Side-chain swaps in an antibody Fv against a Nocardioides N-acetyltransferase

Target N-acetyltransferase: MDVTVQENAAAHRYEAVDETGAVAGFVEFVDHRGTRLLFHTEVDDAYEGQGVGGALARQVLDQALAAGLDVRVTCPFLTSWIGRHPEYADKVTLG

Starting Fv: VH: QVQLVQSGAEVKKPGESVKVSCKASGYINEIGLPHWVRQAPGQGLEWMGWIHDEFEFGQYNEKFKGRVTITADKSTSTAYMELSSLRSEDTAVYYCARLSPFRDYWGQGTTVTVSS VL: DIQMTQSPSSLSASVGDRVTITCKASQNIKQGLAWYQQKPGKAPKLLISSGSSLKSGVPSRFSGSGSGTDFTLTISSLQPEDFATYFCQQESEGSYTFGQGTKVEIK

Predicted complex (target, then binder):
Amino acid sequence: MDVTVQENAAAHRYEAVDETGAVAGFVEFVDHRGTRLLFHTEVDDAYEGQGVGGALARQVLDQALAAGLDVRVTCPFLTSWIGRHPEYADKVTLG
Amino acid sequence: QVQLVQSGAEVKKPGESVKVSCKASGYINEIGLPHWVRQAPGQGLEWMGWIHDEFEFGQYNEKFKGRVTITADKSTSTAYMELSSLRSEDTAVYYCARLSPFRDYWGQGTTVTVSS
Amino acid sequence: DIQMTQSPSSLSASVGDRVTITCKASQNIKQGLAWYQQKPGKAPKLLISSGSSLKSGVPSRFSGSGSGTDFTLTISSLQPEDFATYFCQQESEGSYTFGQGTKVEIK
């Protein structure tokens, strides 16, 4: 399934949207002094098993890093995903 | 199952403060911190705000003019809402709720009555 | 601020009737609208998110439609347990605004 991650800064989350514009998943964040804390992730049960979680994780991390933010991750989903994708491990703070 | 359990009913006088607690029985960091919503008798729902305790970042409804303070204690999985300088129009049921596009969890509500 | 206006504020209907409740946003909120059901003495319960996405466990007689500024909740065949107040809610601007509610009474 193809999703595009968009930042909804007003709602403090990244949203994975499908081709119809429906939100299939999101990552919540808060910002403080150049640090973006990624603390919670949900994927809609209707999209389970369609690769939304992985697409969400990769696009969120890529977008946050490209924005020059210090990225901190406490979200259990992203922590586990980064453990399986170590190319991000040196680019973020876990915990 | 995640449950949000709130503190009991309060009777207050104008000018006093009230602090309502909301304890999560599950993994609060997996569901995020709750929002606070109130409902006056016979009225609709009014969002009050939320916070994230790590940075003490919060978004509050301007209507409350800095009278509301939302806090959390991660070690006890408990969030708090304090409303100061109470007025009779603050009489309402106060809910803590986790609101997201996919899920909602609501506390049972805490009735706060403000009367002189 | 985005204001949400529901119509009607109340209605009476019989079991089996089709019920329609509308919600109008003061500005374009795309699909960022939810519908909640609240029964007396209980907390609200999410029925529909993103304008039309029915939540798990909600009966299929409930449906939502619309986008932009005009949204509709439909109950295709009203049941006795559907006596409740229904609220729309927007979530597109980082603050959360509820409509004033629509009370559905069953005779």
């Amino acid at each position: 399934m193809d999703v595009t991650v968009q930042e909804n800064a007003a709602a403090h989350r990244y949203e994975a949207v499908d081709e119809t514009g429906a939100v299939a998943g999101f990552v919540e964040f808060v910002d403080h002094r150049g640090t973006r804390l990624l603390f919670h992730t949900e994927v809609d049960d209707a999209y389970e098993g369609q690769g939304v979680g992985g697409a969400l994780a990769r696009q969120v991390l890529d977008q946050a890093l490209a924005a020059g933010l210090d990225v901190r991750v406490t979200c259990p989903f992203l922590t586990s995903w980064i453990g399986r994708h170590p190319e991000y491990a040196d680019k973020v703070t876990l915990g | 199952q995640v449950q949000l359990v709130q503190s009991g009913a309060e009777v207050k006088k104008p000018g006093e403060s009230v602090k309502v607690s909301c304890k999560a029985s599950g993994y609060i960091n997996e569901i995020g911190l709750p929002h606070w919503v109130r409902q006056a008798p016979g009225q609709g729902l009014e969002w009050m705000g939320w916070i994230h305790d790590e940075f003490e970042f919060g978004q509050y409804n301007e209507k409350f003019k800095g009278r509301v303070t939302i806090t959390a204690d991660k070690s006890t999985s408990t969030a708090y809402m304090e409303l100061s300088s109470l007025r009779s129009e603050d009489t309402a049921v106060y809910y803590c709720a986790r609101l997201s596009p996919f899920r909602d969890y609501w506390g049972q509500g805490t009735t706060v009555t403000v009367s002189s | 601020d985005i204001q949400m206006t529901q119509s009607p504020s109340s209605l009476s209907a019989s079991v089996g009737d089709r019920v329609t409740i509308t919600c109008k946003a003061s500005q374009n909120i795309k699909q960022g609208l939810a519908w909640y059901q609240q029964k007396p003495g209980k907390a609200p319960k999410l029925l529909i998110s993103s304008g039309s996405s029915l939540k798990s466990g909600v009966p299929s007689r409930f449906s939502g439609s619309g986008s932009g500024t005009d949204f509709t909740l439909t109950i295709s065949s009203l049941q006795p347990e559907d006596f409740a107040t229904y609220f729309c809610q927007q979530e597109s601007e980082g603050s959360y605004t509820f409509g004033q509610g629509t009370k559905v009474e069953i005779k």

The site lies mostly on target strands. Heavy Phe102, in CDR-H3, rests against target Val23 to Phe26 and Glu42 to Asp44. Heavy Arg98 forms salt bridges with target Glu28 and Glu42, and heavy Arg103 with target Glu42 and Asp45. CDR-H2 covers target Val30, His32, Leu37 and Phe39, while light Glu91 pairs with target Arg13. Numbering is sequential along each chain. All structures and binding effects here are computed, not measured.

Variant 1. With heavy Arg98 to Leu, heavy Phe102 to His and light Ser53 to Thr, the Fv is predicted to associate far less readily than the starting design. No reliable pose emerges. Leucine cannot keep the salt bridges, and histidine is smaller and more polar than phenylalanine, so either heavy swap could be responsible. Light Ser53 has no stable contact to lose.

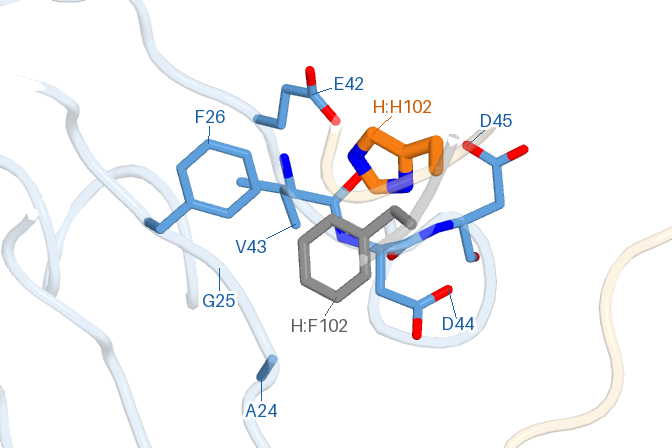
Heavy Phe102 to His, overlaid on the earlier pose near target Phe26 and Glu42, with the old side chain gray, the new one orange and target residues blue. In every panel, a dashed line is a polar contact in that particular model; the discussion ignores those that don't recur across predictions.

Variant 2. Once heavy Gln59 to Phe, Arg98 to Phe and Phe102 to Lys are introduced, predicted binding becomes far weaker. The Fv cannot be placed with confidence. The swaps remove a hydrogen-bond partner for target His12, the charge facing target Glu28 and Glu42, and the broadly packed ring; their effects cannot be separated.

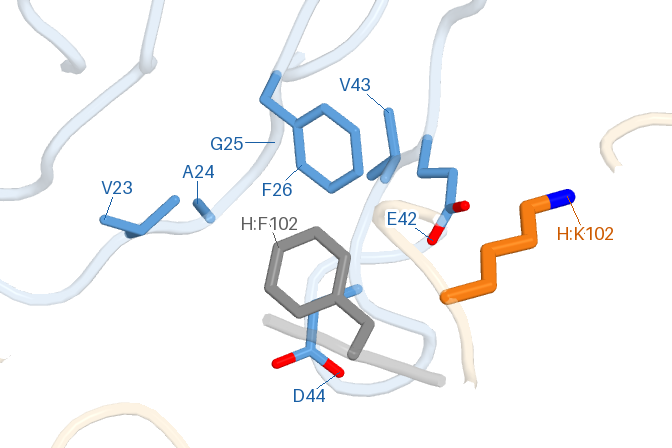
Heavy Phe102 to Lys, overlaid on the earlier pose near target Val23, Phe26 and Asp44.

Variant 3. It would seem that heavy Phe55 to Val with light Gln31 to Lys leaves predicted affinity higher. The valine keeps only target His32 from the ring's wider footprint, while the lysine hydrogen-bonds to the backbone of target Thr20. Heavy Leu33 gains packing against target Phe39, though some contacts elsewhere lapse. The new bond may help, but neither swap is tested alone. This becomes the working design.

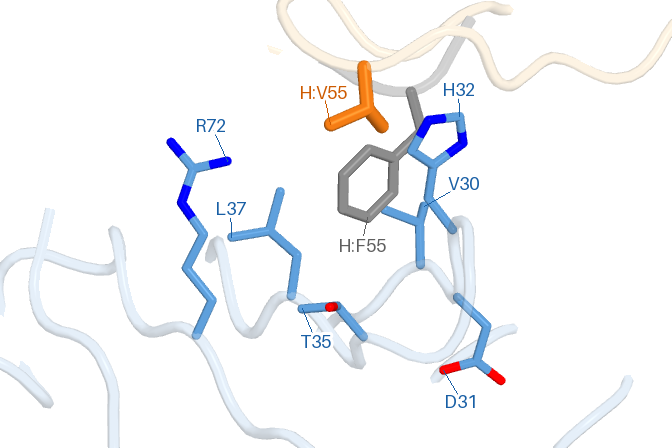
Heavy Phe55 to Val beside target Val30, His32 and Leu37.

Variant 4. Consider heavy Val55 to Ile and Phe57 to Ile. Relative to the working design, computed affinity is lowered. Heavy Ile55 adds target Val30, but heavy position 57 trades target His12 and Val30 for His32. A flat ring may span that surface better than a branched chain.

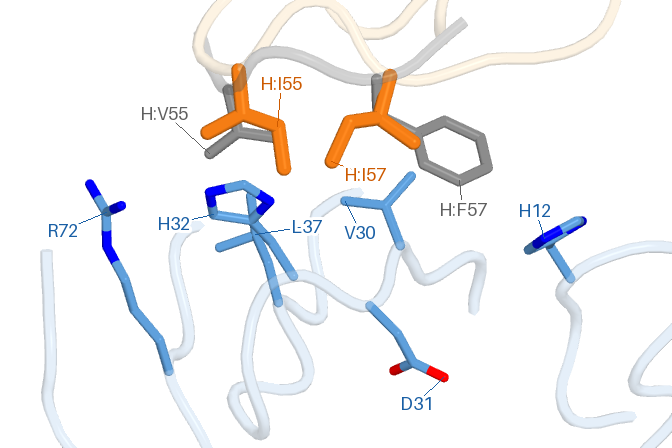
Heavy Val55 to Ile and Phe57 to Ile near target His12, Val30 and His32.

Variant 5. The variant carrying heavy Phe102 to Val and Arg103 to Tyr is expected to associate far less readily. Valine retains only target Phe26 and Asp44 from the ring's contacts. The tyrosine lies against target Glu42, which the arginine only grazes in the working design. Lost packing at heavy position 102 seems the likelier cause.

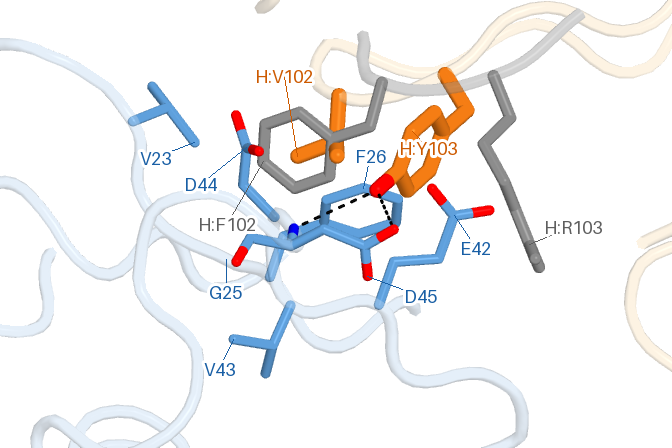
Heavy Phe102 to Val and Arg103 to Tyr near target Phe26, Glu42 and Asp44.

Variant 6. Once light Glu93 to Asn and Gly94 to Phe are in place, the Fv is modelled as a weaker binder. The backbone hydrogen bond with target Ala10 moves from light position 94 to 93, and the new ring meets target His12 and Val30. Heavy Leu33 leaves target Phe39. Rearranging the loop may cost more than the ring gains.

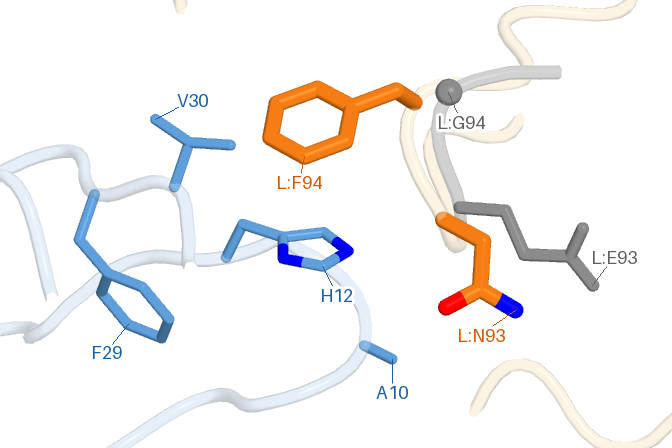
Light Glu93 to Asn and Gly94 to Phe near target Ala10, His12 and Val30, with the old binder overlaid on the new pose.

Variant 7. Heavy Ser100 to Thr, light Lys55 to Arg and light Gly94 to Tyr would seem to leave predicted affinity higher. Threonine keeps the hydrogen bond to target Glu42 and adds packing there and on target Phe26. The arginine gains a salt bridge with target Asp44. Unlike the phenylalanine in variant 6, tyrosine preserves its position's backbone bond with target Ala10; it also lies against target Ala11, His12 and Glu28, hydrogen-bonding to the last. Any of these could offset the lost bridge between heavy Arg98 and target Glu42. All three swaps join the working design.

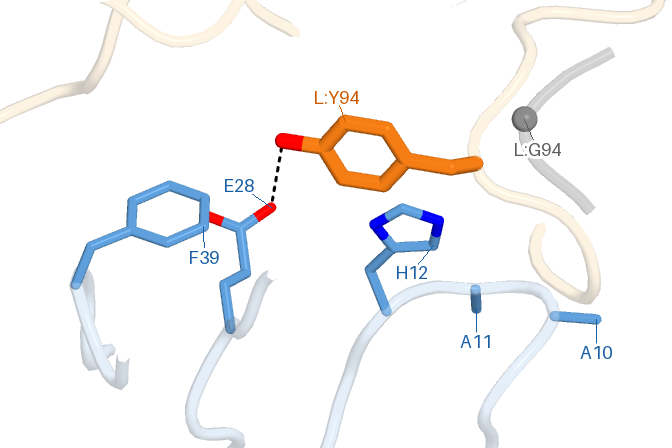
Light Gly94 to Tyr beside target Ala10, Ala11, His12 and Glu28.

Variant 8. Consider heavy Arg98 to Asn with Arg103 to Tyr. Predicted affinity falls far below that of the working design, and no dependable pose is found. Two positive charges vanish beside an acidic patch, including the partner of target Glu28, which plausibly explains the drop.

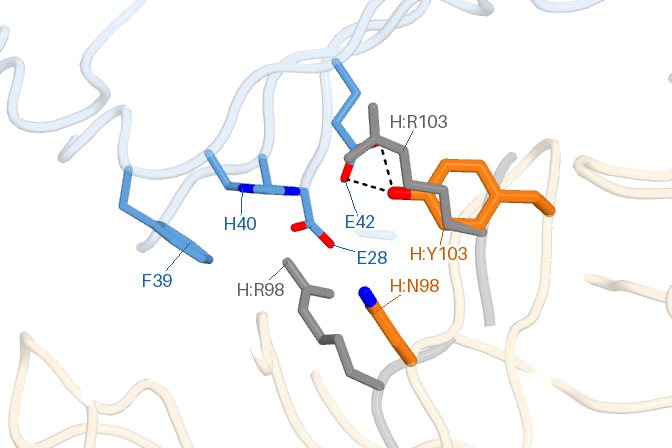
Heavy Arg98 to Asn and Arg103 to Tyr near target Glu28, His40 and Glu42.

Variant 9. With heavy Asn29 to Lys and Phe102 to Tyr, the Fv is predicted to associate far less readily. Heavy position 29 makes no lasting contact either way. The tyrosine hydrogen-bonds to the backbone of target Val23 and Gly25 but gives up packing on target Val23 and Ala24. This spot may be too snug for a hydroxyl, although an indirect effect of the lysine remains possible.

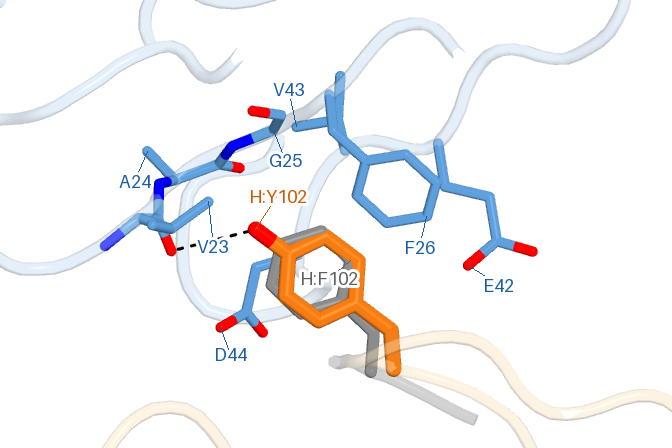
Heavy Phe102 to Tyr beside target Val23, Ala24, Gly25 and Phe26.

Variant 10. Once heavy Glu56 to Phe, heavy Arg98 to Tyr and light Ser92 to Gly are introduced, modelled binding becomes much weaker. Heavy position 56 loses its backbone hydrogen bond to target His32. Heavy Tyr98 hydrogen-bonds to target His40 and Glu42 in place of the Glu28 salt bridge, and light position 92 stays peripheral. The pose shifts, separating heavy Glu54 from target Arg72. New light-chain bonds to target Arg13 apparently cannot compensate.

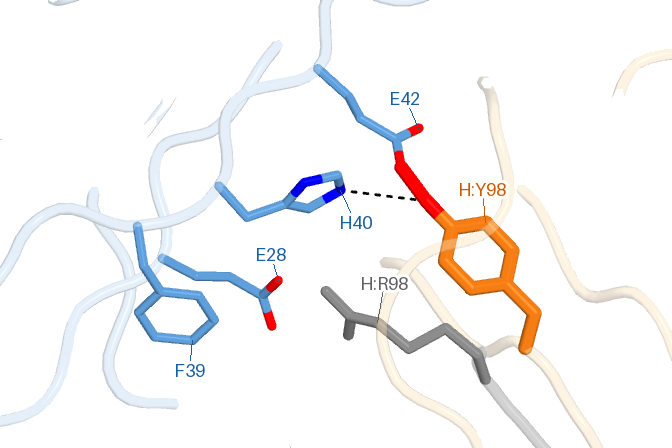
Heavy Arg98 to Tyr near target Glu28, His40 and Glu42.

Variant 11. It would seem that heavy Phe57 to Tyr with Pro101 to Leu leaves computed affinity higher. Leucine keeps the proline's contacts with target Arg13 and Phe26 and reaches target Val23. The tyrosine holds target Val30 but releases His12, and light Tyr94 stops packing against target Glu28. Wider hydrophobic coverage by leucine is a plausible, unisolated cause. Both swaps enter the working design.

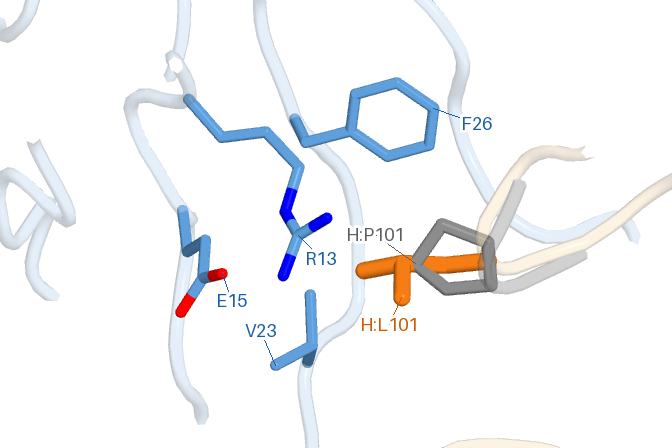
Heavy Pro101 to Leu beside target Arg13, Val23 and Phe26.

Variant 12. Consider heavy Thr100 to Trp and Leu101 to Met. Predicted affinity is greatly lowered. Methionine touches the same residues as leucine, whereas tryptophan leaves target Phe26 and hydrogen-bonds to target His40 instead of Glu42. Heavy Glu30 loses its backbone bond to target His40, and heavy Arg103 its salt bridge with target Asp45. The bulky indole probably disturbs its neighbours.

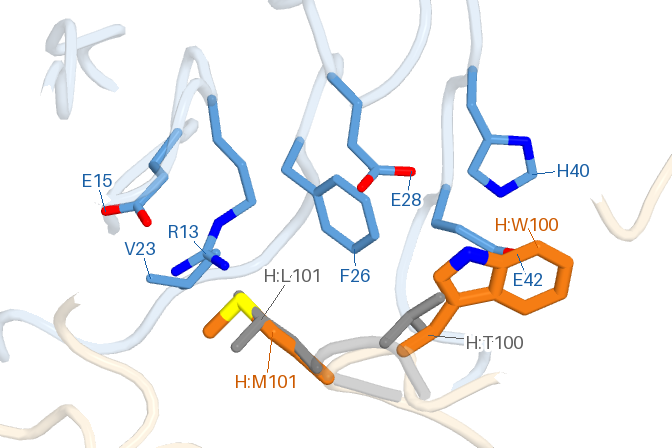
Heavy Thr100 to Trp and Leu101 to Met near target Phe26, His40 and Glu42.

Variant 13. The variant with heavy Arg103 to Tyr and light Glu93 to Phe is expected to associate less readily than the working design. The salt bridge to target Asp45 becomes a hydrogen bond, while the tyrosine rests on target Glu42 and the phenylalanine on target Ala10. The charge pair may be worth more than this added packing.

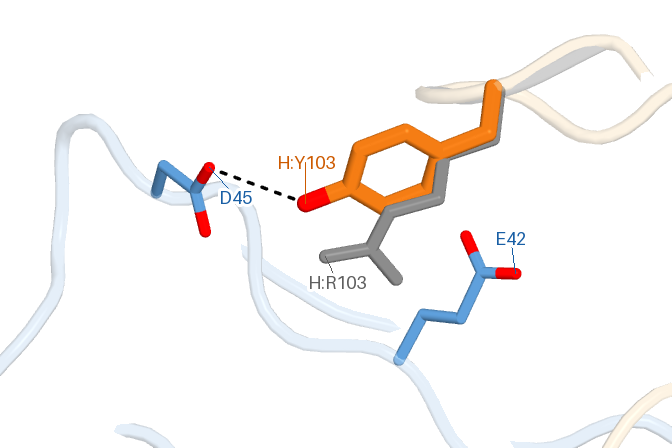
Heavy Arg103 to Tyr beside target Glu42 and Asp45.

Variant 14. Once heavy Ile31 to Ser and Trp50 to Gln are introduced, predicted binding stays about the same. Heavy position 31 remains marginal, and the glutamine drops the tryptophan's contact with target His12. Bonds to target His40 and Arg72 also lapse, while heavy Tyr57 gains target His32. The contacts do not readily explain the even result. The working design is kept.

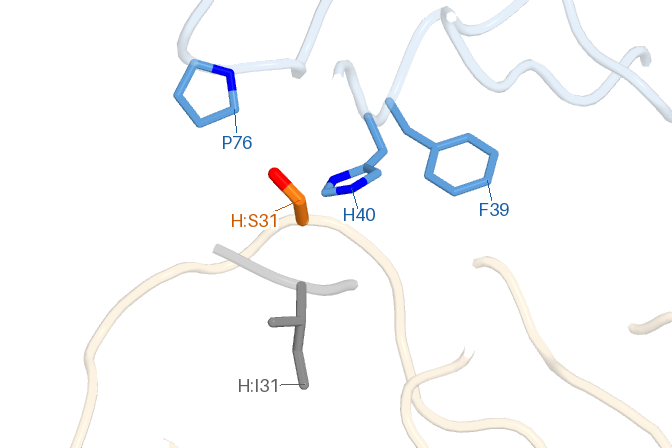
Heavy Ile31 to Ser near target Phe39 and His40, with the old binder overlaid on the new pose.

Variant 15. Heavy Gln59 to Leu with Arg98 to Phe would seem to leave predicted affinity far lower. No trustworthy pose results. Heavy Gln59 has no stable contact in the working design, so suspicion falls on losing the arginine's salt bridge with target Glu28.

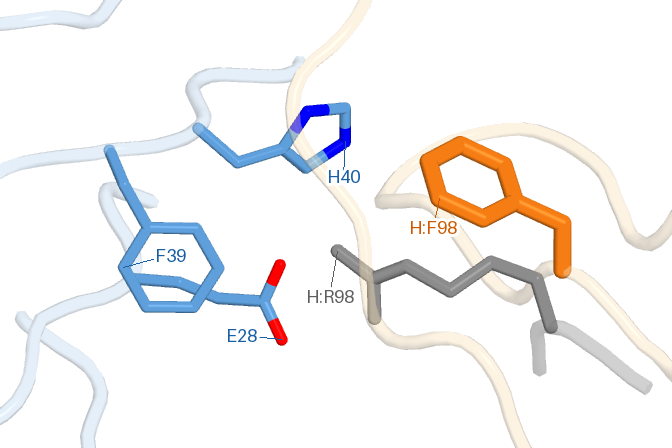
Heavy Arg98 to Phe, overlaid on the earlier pose near target Glu28, Phe39 and His40.

The best design is variant 11, which has a confidently modelled interface and is predicted to bind far better than the start. It carries heavy Val55, Tyr57, Thr100 and Leu101, with light Lys31, Arg55 and Tyr94.

Final Fv: VH: QVQLVQSGAEVKKPGESVKVSCKASGYINEIGLPHWVRQAPGQGLEWMGWIHDEVEYGQYNEKFKGRVTITADKSTSTAYMELSSLRSEDTAVYYCARLTLFRDYWGQGTTVTVSS VL: DIQMTQSPSSLSASVGDRVTITCKASQNIKKGLAWYQQKPGKAPKLLISSGSSLRSGVPSRFSGSGSGTDFTLTISSLQPEDFATYFCQQESEYSYTFGQGTKVEIK

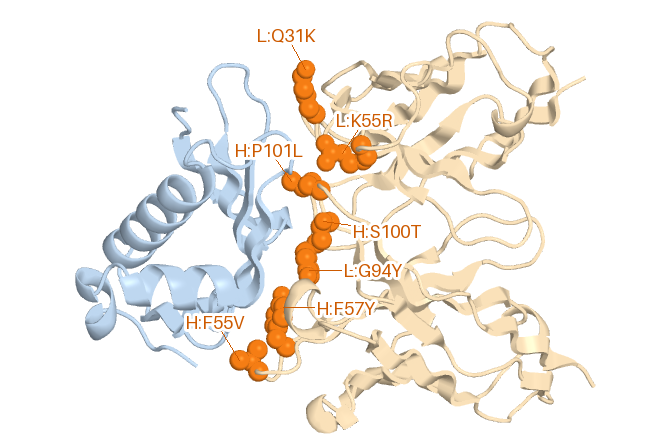
The whole final complex, with the target pale blue, the binder pale orange and side chains that differ from the start as orange spheres.

Against this target, the predictions favor a hydrophobic CDR-H3 tip flanked by positive charges. Heavy Phe102 and Leu101 cover the surface around target Val23 and Phe26, and a small hydroxyl-bearing residue at heavy position 100 bonds to target Glu42. Arginines at heavy 98, heavy 103 and light 55 pair with target Glu28, Asp45 and Asp44, respectively.

Around that core, the favored design has a compact valine at heavy 55 against target His32, an aromatic ring at heavy 57 against target Val30, and a tyrosine at light 94 that adds packing while preserving the backbone bond to target Ala10.

The predictions disfavor replacing heavy Arg98 or Phe102, since every variant doing so fares far worse, even with tyrosine at 102. They also argue against tyrosine at heavy 103 and tryptophan at heavy 100. Because the swaps always come in groups, each of these single-position preferences is an inference.